The target is phosphopantothenoylcysteine synthetase/decarboxylase from Actinomycetes.

Target sequence: MNTRALGLIGSAAGGLERIRSSLVEPAIARGWRVAVTLTPTAGTWLEASGERARIEQVTGLPCRVAPRLPSESSPHPPIDCYLVCPASANTVAKMALGLADNQALTTVCEAIGSRAVPVVVFPRINAAHARQPAWDSHIAALRGAGVYLLMGEDYWPLHEPRSAPGKDLPWGKILDAVDRISPVHGSSSTD

Starting nanobody, numbered sequentially along the chain: QVQLVESGGGLVQAGGSLRLSCAASGFTISTASMNWFRRAPGKEREFVAAIRSSSGKTFYTDSVQGRFTISRDHAKNTVSLQMNSLRPEDTAVYYCAALEQGGPRVYEYWGQGTRVTVSA

In silico complex, binder last:
Amino acid sequence: MNTRALGLIGSAAGGLERIRSSLVEPAIARGWRVAVTLTPTAGTWLEASGERARIEQVTGLPCRVAPRLPSESSPHPPIDCYLVCPASANTVAKMALGLADNQALTTVCEAIGSRAVPVVVFPRINAAHARQPAWDSHIAALRGAGVYLLMGEDYWPLHEPRSAPGKDLPWGKILDAVDRISPVHGSSSTD
Amino acid sequence: QVQLVESGGGLVQAGGSLRLSCAASGFTISTASMNWFRRAPGKEREFVAAIRSSSGKTFYTDSVQGRFTISRDHAKNTVSLQMNSLRPEDTAVYYCAALEQGGPRVYEYWGQGTRVTVSA
Repeated sequence: MNTRALGLIGSAAGGLERIRSSLVEPAIARGWRVAVTLTPTAGTWLEASGERARIEQVTGLPCRVAPRLPSESSPHPPIDCYLVCPASANTVAKMALGLADNQALTTVCEAIGSRAVPVVVFPRINAAHARQPAWDSHIAALRGAGVYLLMGEDYWPLHEPRSAPGKDLPWGKILDAVDRISPVHGSSSTD
Repeated sequence: QVQLVESGGGLVQAGGSLRLSCAASGFTISTASMNWFRRAPGKEREFVAAIRSSSGKTFYTDSVQGRFTISRDHAKNTVSLQMNSLRPEDTAVYYCAALEQGGPRVYEYWGQGTRVTVSA
């Protein structure tokens, strides 16, 4: 039985500080092999906290930030499902526009274009982000491209900037959605 | 307004076959990843089969691989589970579930379940 791989993309938004304990480790417990790539700002945050090294320890894989050299092969296994969590407003916008200016976005934009595996996104934003004039068109573009958008009252109620209660992210619900889209247990059938 | 209604359960002898059906209303199944789960008496709900919305790729738990086939009918807006070579350990309530994204976001729906009993 081959272990299916989850490609986790983390960007600089609230909840990033908890992705090892609340997302990576629980995904491994469900049977995923987890490969983590961070945007540059997310990489800076998790390097400063020591969490980047801890992620590498629990996954047994490099936690990537920088692009590889053209002659290098990817240090990650083939990916069966991508999860962008948390997705900052900036990362959502760049994904929607196809702006692949870092390793995380290069990976995700290729996955969206290829459609070979599902791409699941959890936007971690506030109400002001959702009112920004481009937001609705970015969401529509991603949905039209087949991206699974985990948003709304059931996932993350929007609050005004700096007025959200200290609410934890719905980590279990996010992983449940991933497992519904790309079940980690069992064999896939290619027909 | 969204509804998933399972049917086709019943009593069958080991080695027999059943076809479960799940009729969806309030959304089109073309925009949903559809799943079958089951719960045997005294056990937790477990994954059985799935069909992915975009690609139609199918997935099966190891214990049913080769015996069960998930399929969908877009014209009838239904998902089916053909269960062949049934065994007593397949006895469970079978649930249809959807992760749907035809609207502005992803929604999760569950049916009420249909009982399957496989006698020795």

All structures and effects on binding described here are computed predictions, not laboratory measurements.

## Mutant 1: Arg52Ile + Pro104Tyr

Binder Arg52, in CDR2, lies against target Pro118 and hydrogen-bonds to Ser182 and the Ile181 backbone, while Pro104, in CDR3, grazes target Arg143. The double mutant ranks lower than the start, which remains the working design. It has no reliably predicted binding position. Isoleucine cannot make arginine's side-chain hydrogen bonds, but either mutation could be responsible.

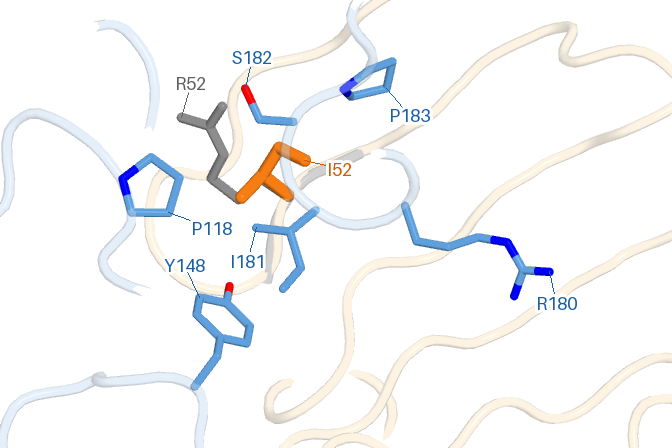
Arg52Ile overlaid on the working design near target Pro118, Ile181 and Ser182, with the old side chain gray, the new one orange and target residues blue. These views use one predicted model apiece and draw its polar contacts as dashes; the text counts only contacts that most of the models share.

## Mutant 2: Pro104Tyr + Glu108Ser

Pro104Tyr is now paired with a mutation of CDR3 Glu108, which forms salt bridges with target Lys173 and Arg180. The pair is predicted to be harmful and is dropped. The new contacts are uncertain. Losing an acid beside two basic residues is a plausible cost, although the tyrosine may also contribute.

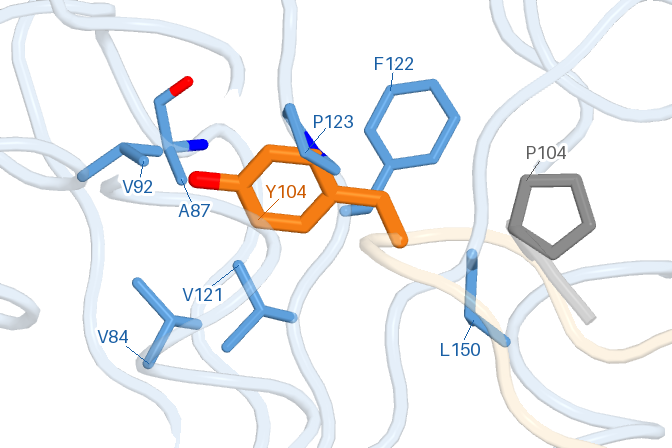
Pro104Tyr overlaid on the working design, with target residues including Val121, Phe122, Pro123 and Leu150.

## Mutant 3: Phe59Tyr

This mutation adds a hydroxyl to CDR2 Phe59, whose ring rests on target Pro183. The mutant is predicted to bind more weakly and is not kept. No dependable arrangement of the complex emerges. The hydroxyl may lack room or a hydrogen-bond partner near the proline.

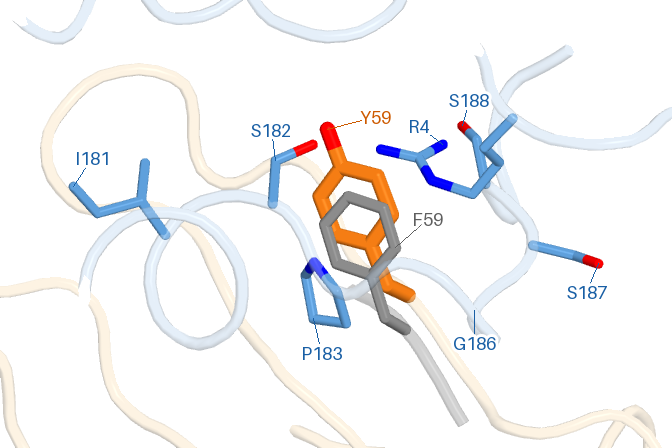
Phe59Tyr with target Arg4, Pro183 and Gly186.

## Mutant 4: Arg105Tyr

CDR3 Arg105, which lies against target Met151 and Gly152, gives way to a neutral aromatic residue. The mutant comes out far ahead in the prediction and becomes the working design. Tyr105 touches the same two residues, and a backbone hydrogen bond between binder Val106 and target Leu149 is lost, so the contacts do not explain the gain. One possibility is that this patch disfavors a positive charge.

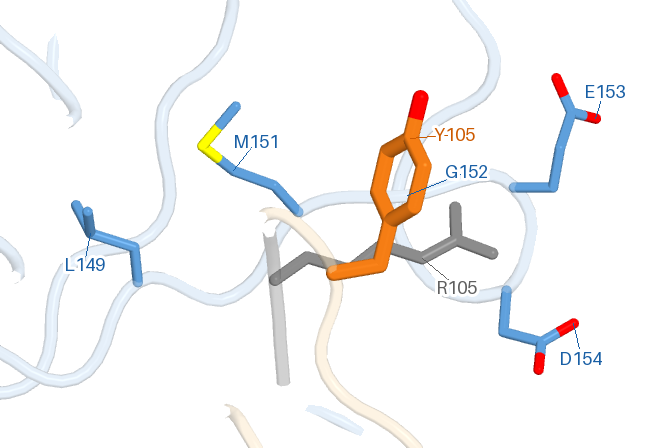
Arg105Tyr with target Met151, Gly152, Glu153 and Asp154.

## Mutant 5: Tyr105Gly

Glycine removes the binder ring that covers target Met151 and Gly152. The mutation is predicted to be harmless, ranking about level, and the working design keeps tyrosine. Gly105 only brushes target Arg143, Leu149 and Met151. This suggests that the preceding gain owes more to removing arginine than to adding a ring.

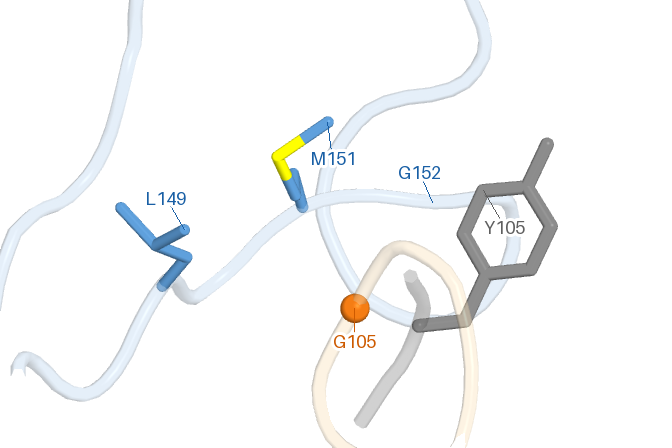
Tyr105Gly with target Leu149, Met151 and Gly152.

## Mutant 6: Arg52Leu + Ser54Phe

Two polar CDR2 residues become hydrophobic: Arg52, which hydrogen-bonds to target Ile181 and Ser182, and Ser54, which just reaches target Tyr148. The mutant ranks far lower and is discarded. Its placement on the target is unresolved. Leucine gives up the side-chain hydrogen bonds and phenylalanine may crowd Tyr148, but the two effects cannot be separated.

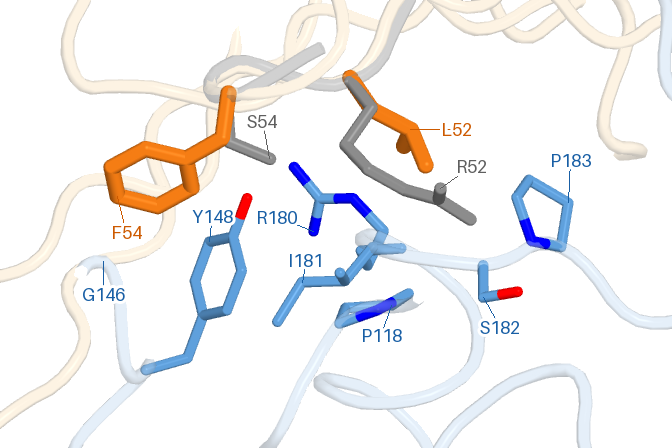
Arg52Leu + Ser54Phe overlaid on the working design near target Pro118, Tyr148, Ile181 and Ser182.

## Mutant 7: Ala98Lys + Tyr109Leu

Both CDR3 positions border target Arg180, Ala98 through a backbone hydrogen bond and Tyr109 through a glancing contact. Together the mutations are predicted to be very harmful, and neither is retained. No trustworthy contacts are available. Lysine could repel or crowd Arg180, while losing the tyrosine could alter the base of the loop.

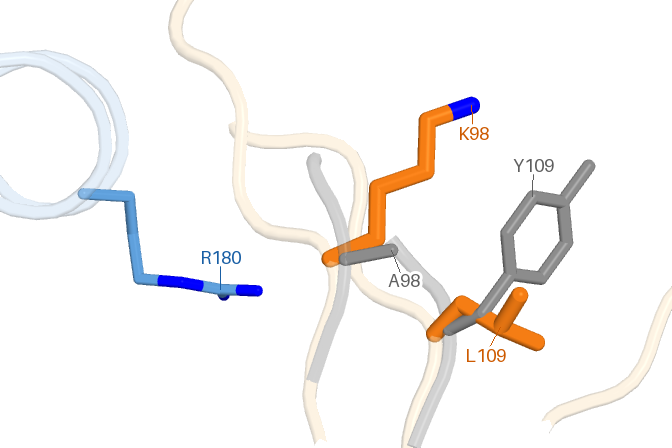
Ala98Lys + Tyr109Leu overlaid on the working design beside target Arg180.

## Mutant 8: Gly56Arg

Arginine replaces CDR2 Gly56, which has no persistent contact with the target. The mutant falls far behind in the prediction, so glycine stays. The binding geometry is uncertain, and no direct contact of the glycine accounts for the loss. The loop may need glycine's small size or backbone freedom.

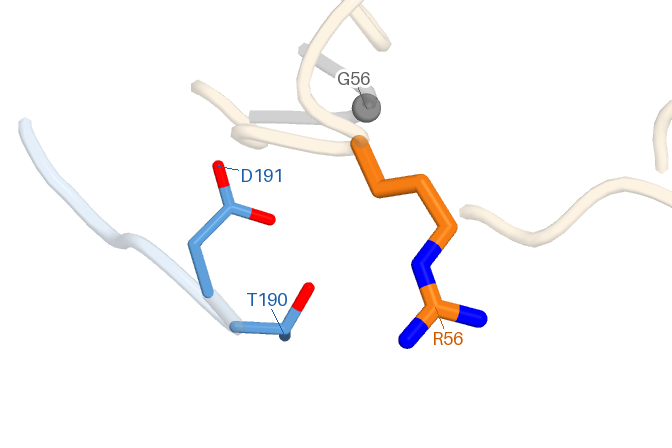
Gly56Arg with target Thr190 and Asp191.

## Mutant 9: Arg52Lys + Leu99Phe

Binder Arg52, beside target Pro118, Ile181 and Ser182, is exchanged for another basic residue. CDR3 Leu99, nestled against target Ala177, Arg180 and Ile181, becomes aromatic. This mutant is predicted to bind much more weakly and is set aside. It cannot be placed with confidence. Lysine may miss hydrogen bonds that arginine makes, or phenylalanine may be too bulky for the leucine's site.

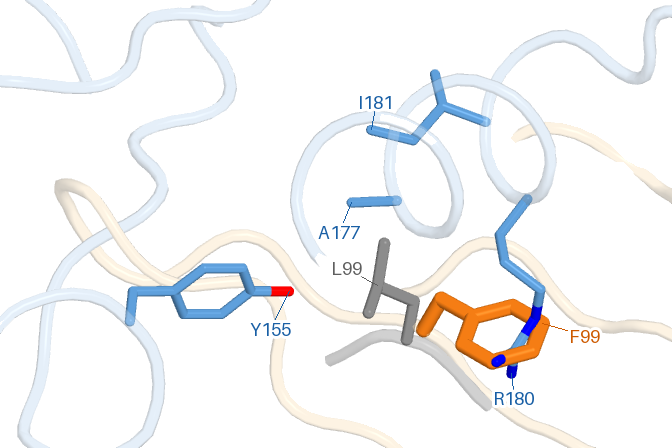
Leu99Phe overlaid on the working design near target Tyr155, Ala177, Arg180 and Ile181.

## Mutant 10: Lys57Asn

CDR2 Lys57, which leans on target Ser188, becomes shorter and neutral. The mutant ranks far below the working design and is not carried forward. With its interface unresolved, a tentative reading is that this position needs lysine's reach, its positive charge or both.

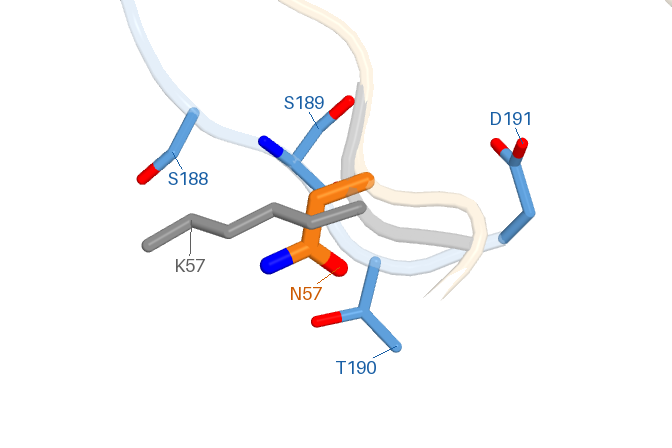
Lys57Asn with target Ser188, Ser189, Thr190 and Asp191.

## Mutant 11: Arg52Lys + Gly56Tyr

Lysine again replaces binder Arg52, the hydrogen-bond partner of target Ile181 and Ser182, and tyrosine replaces binder Gly56, which has no steady partner. The combination is predicted to be strongly harmful, leaving the working design unchanged. No clear binding mode appears. Disrupted hydrogen bonds and a strained CDR2 loop are both possible causes.

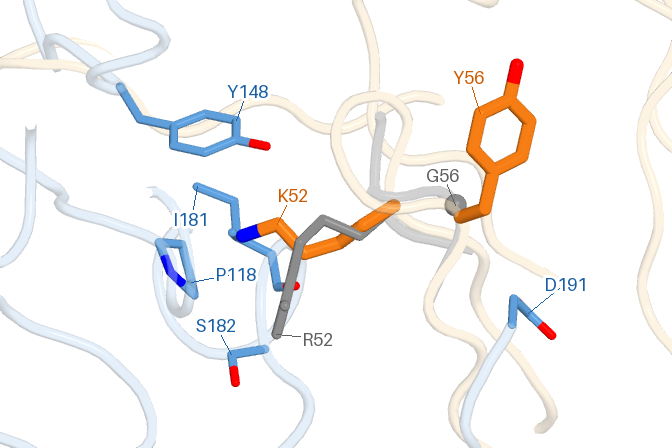
Arg52Lys + Gly56Tyr overlaid on the working design near target Pro118, Ile181, Ser182 and Asp191.

## Mutant 12: Thr58Asp + Glu108Asp

CDR2 Thr58 hydrogen-bonds to target Ser189, and CDR3 Glu108 lies against target Arg180 in a salt bridge. With aspartate at both positions, the nanobody is predicted to bind more tightly and becomes the working design. Asp58 bonds to target Ser189 and, through its backbone, to Ser188. Asp108 keeps the salt bridge, while binder Asp62 loses a hydrogen bond to target Ser187. The gain may reflect a better fit to the serine-rich loop or a shorter, less mobile acid at Arg180, but neither mutation is tested alone.

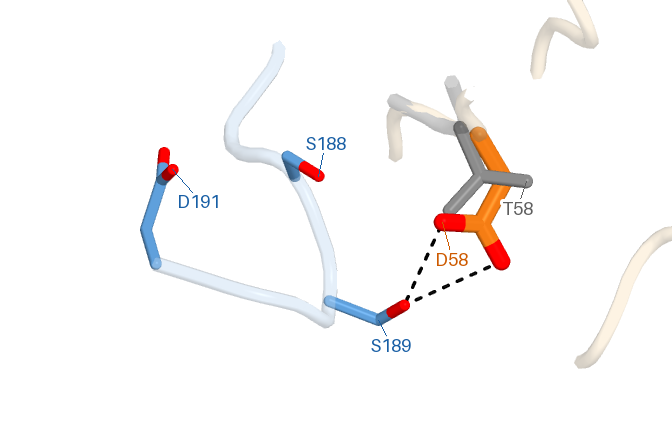
Thr58Asp with target Ser188, Ser189 and Asp191.

## Mutant 13: Leu99Ala

Alanine trims binder Leu99 where it meets Ala177, Arg180 and Ile181 on a target helix. The prediction puts this mutant far behind, and leucine is retained. Although the mutant's contacts cannot be assigned, a methyl group probably leaves a gap against the helix's nonpolar surface.

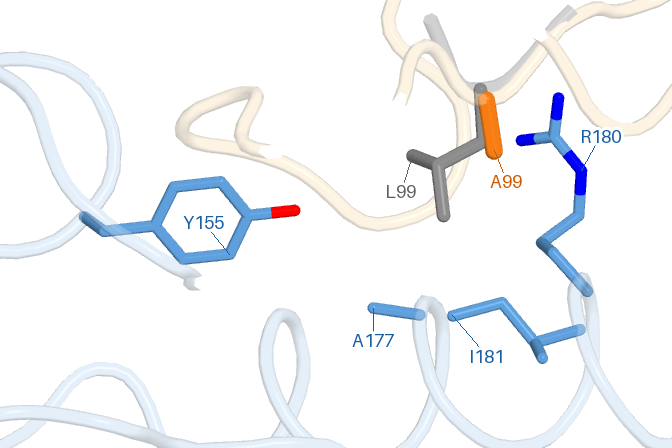
Leu99Ala overlaid on the working design near target Tyr155, Ala177, Arg180 and Ile181.

## Mutant 14: Tyr105Lys

Lysine replaces the binder tyrosine that sits against target Met151 and Gly152. The mutant ranks lower, so tyrosine stays. Lys105 touches the same residues. Among other shifts, binder Ala50 gains contact with target Pro183, and binder Asn35 loses its packing against target Arg180. Since arginine and lysine both trail tyrosine while glycine matches it, positive charge is the likely liability.

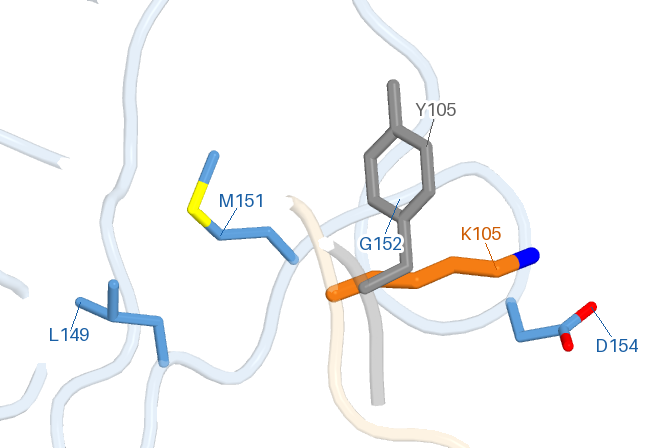
Tyr105Lys with target Leu149, Met151, Gly152 and Asp154.

## Mutant 15: Gly103Pro

Proline replaces CDR3 Gly103, which only skims target Arg143. The mutation is predicted to be helpful and joins the working design. Pro103 now rests against Arg143. Binder Ser33 gains a hydrogen bond to target Tyr148 and contact with Ile181, and binder Ala50 meets target Pro183, while binder Gln101 loses hydrogen bonds to the target backbone at Val147 and Leu149. Proline may both add contact surface and stiffen the loop in a suitable shape.

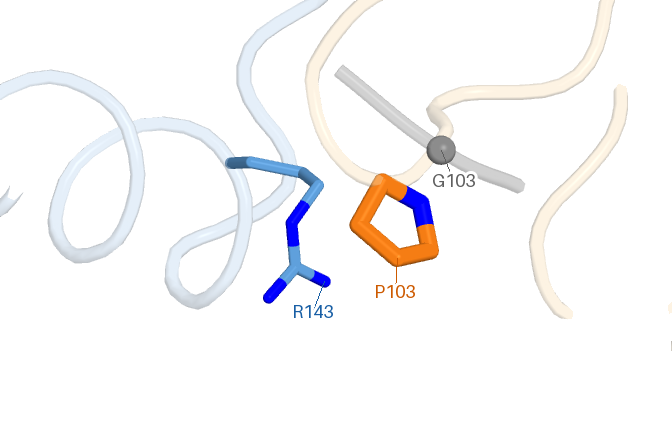
Gly103Pro with target Arg143.

## Final design

The best design overall carries Thr58Asp + Gly103Pro + Arg105Tyr + Glu108Asp. It ranks far higher than the start, and its interface is predicted with confidence.

Final sequence: QVQLVESGGGLVQAGGSLRLSCAASGFTISTASMNWFRRAPGKEREFVAAIRSSSGKDFYTDSVQGRFTISRDHAKNTVSLQMNSLRPEDTAVYYCAALEQGPPYVYDYWGQGTRVTVSA

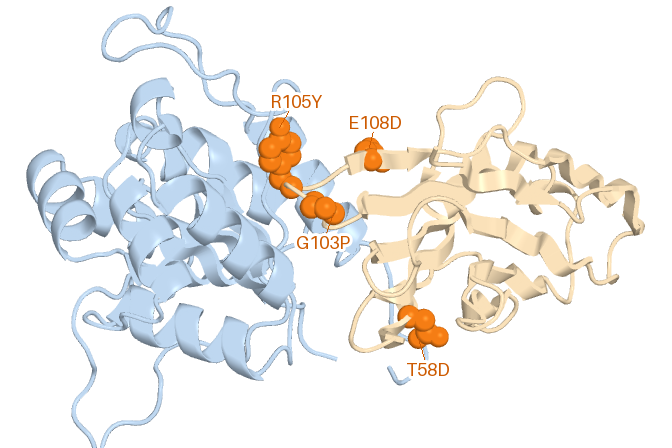
The final complex, with the target pale blue, the binder pale orange and side chains that differ from the start as orange spheres.

## What the predictions favor

At the target helix bearing Ala177, Arg180 and Ile181, the predictions favor a medium-sized hydrophobic residue, leucine, at binder position 99. An acid at binder position 108 pairs with Arg180, which binder Asn35, Phe37 and the Ala98 backbone also surround.

Along the following target loop, Pro183 is met by nonpolar binder Phe47, Ala50 and Phe59, and Ser187 to Ser189 hydrogen-bond with binder Asp58 and the Tyr60 backbone. Long basic side chains appear preferred at binder positions 52 and 57, where arginine and lysine both form salt bridges with target Asp80 in the final model. Every mutant lacking Arg52 ranks lower, though each carries a second mutation.

Against target Tyr148 to Gly152, binder Val106 supplies hydrophobic contact and a backbone hydrogen bond, while binder Ser33 and Ser53 bond to Tyr148. The predictions favor proline at binder position 103, against target Arg143, and an uncharged residue at position 105.

The binder changes to avoid, judging from single mutations, are a positive charge at 105, alanine at 99, tyrosine at 59, asparagine at 57 and arginine in place of Gly56. Pro104Tyr, Glu108Ser, Ser54Phe, Gly56Tyr, Leu99Phe, Ala98Lys and Tyr109Leu occur only in lower-ranking pairs, so their individual costs remain uncertain.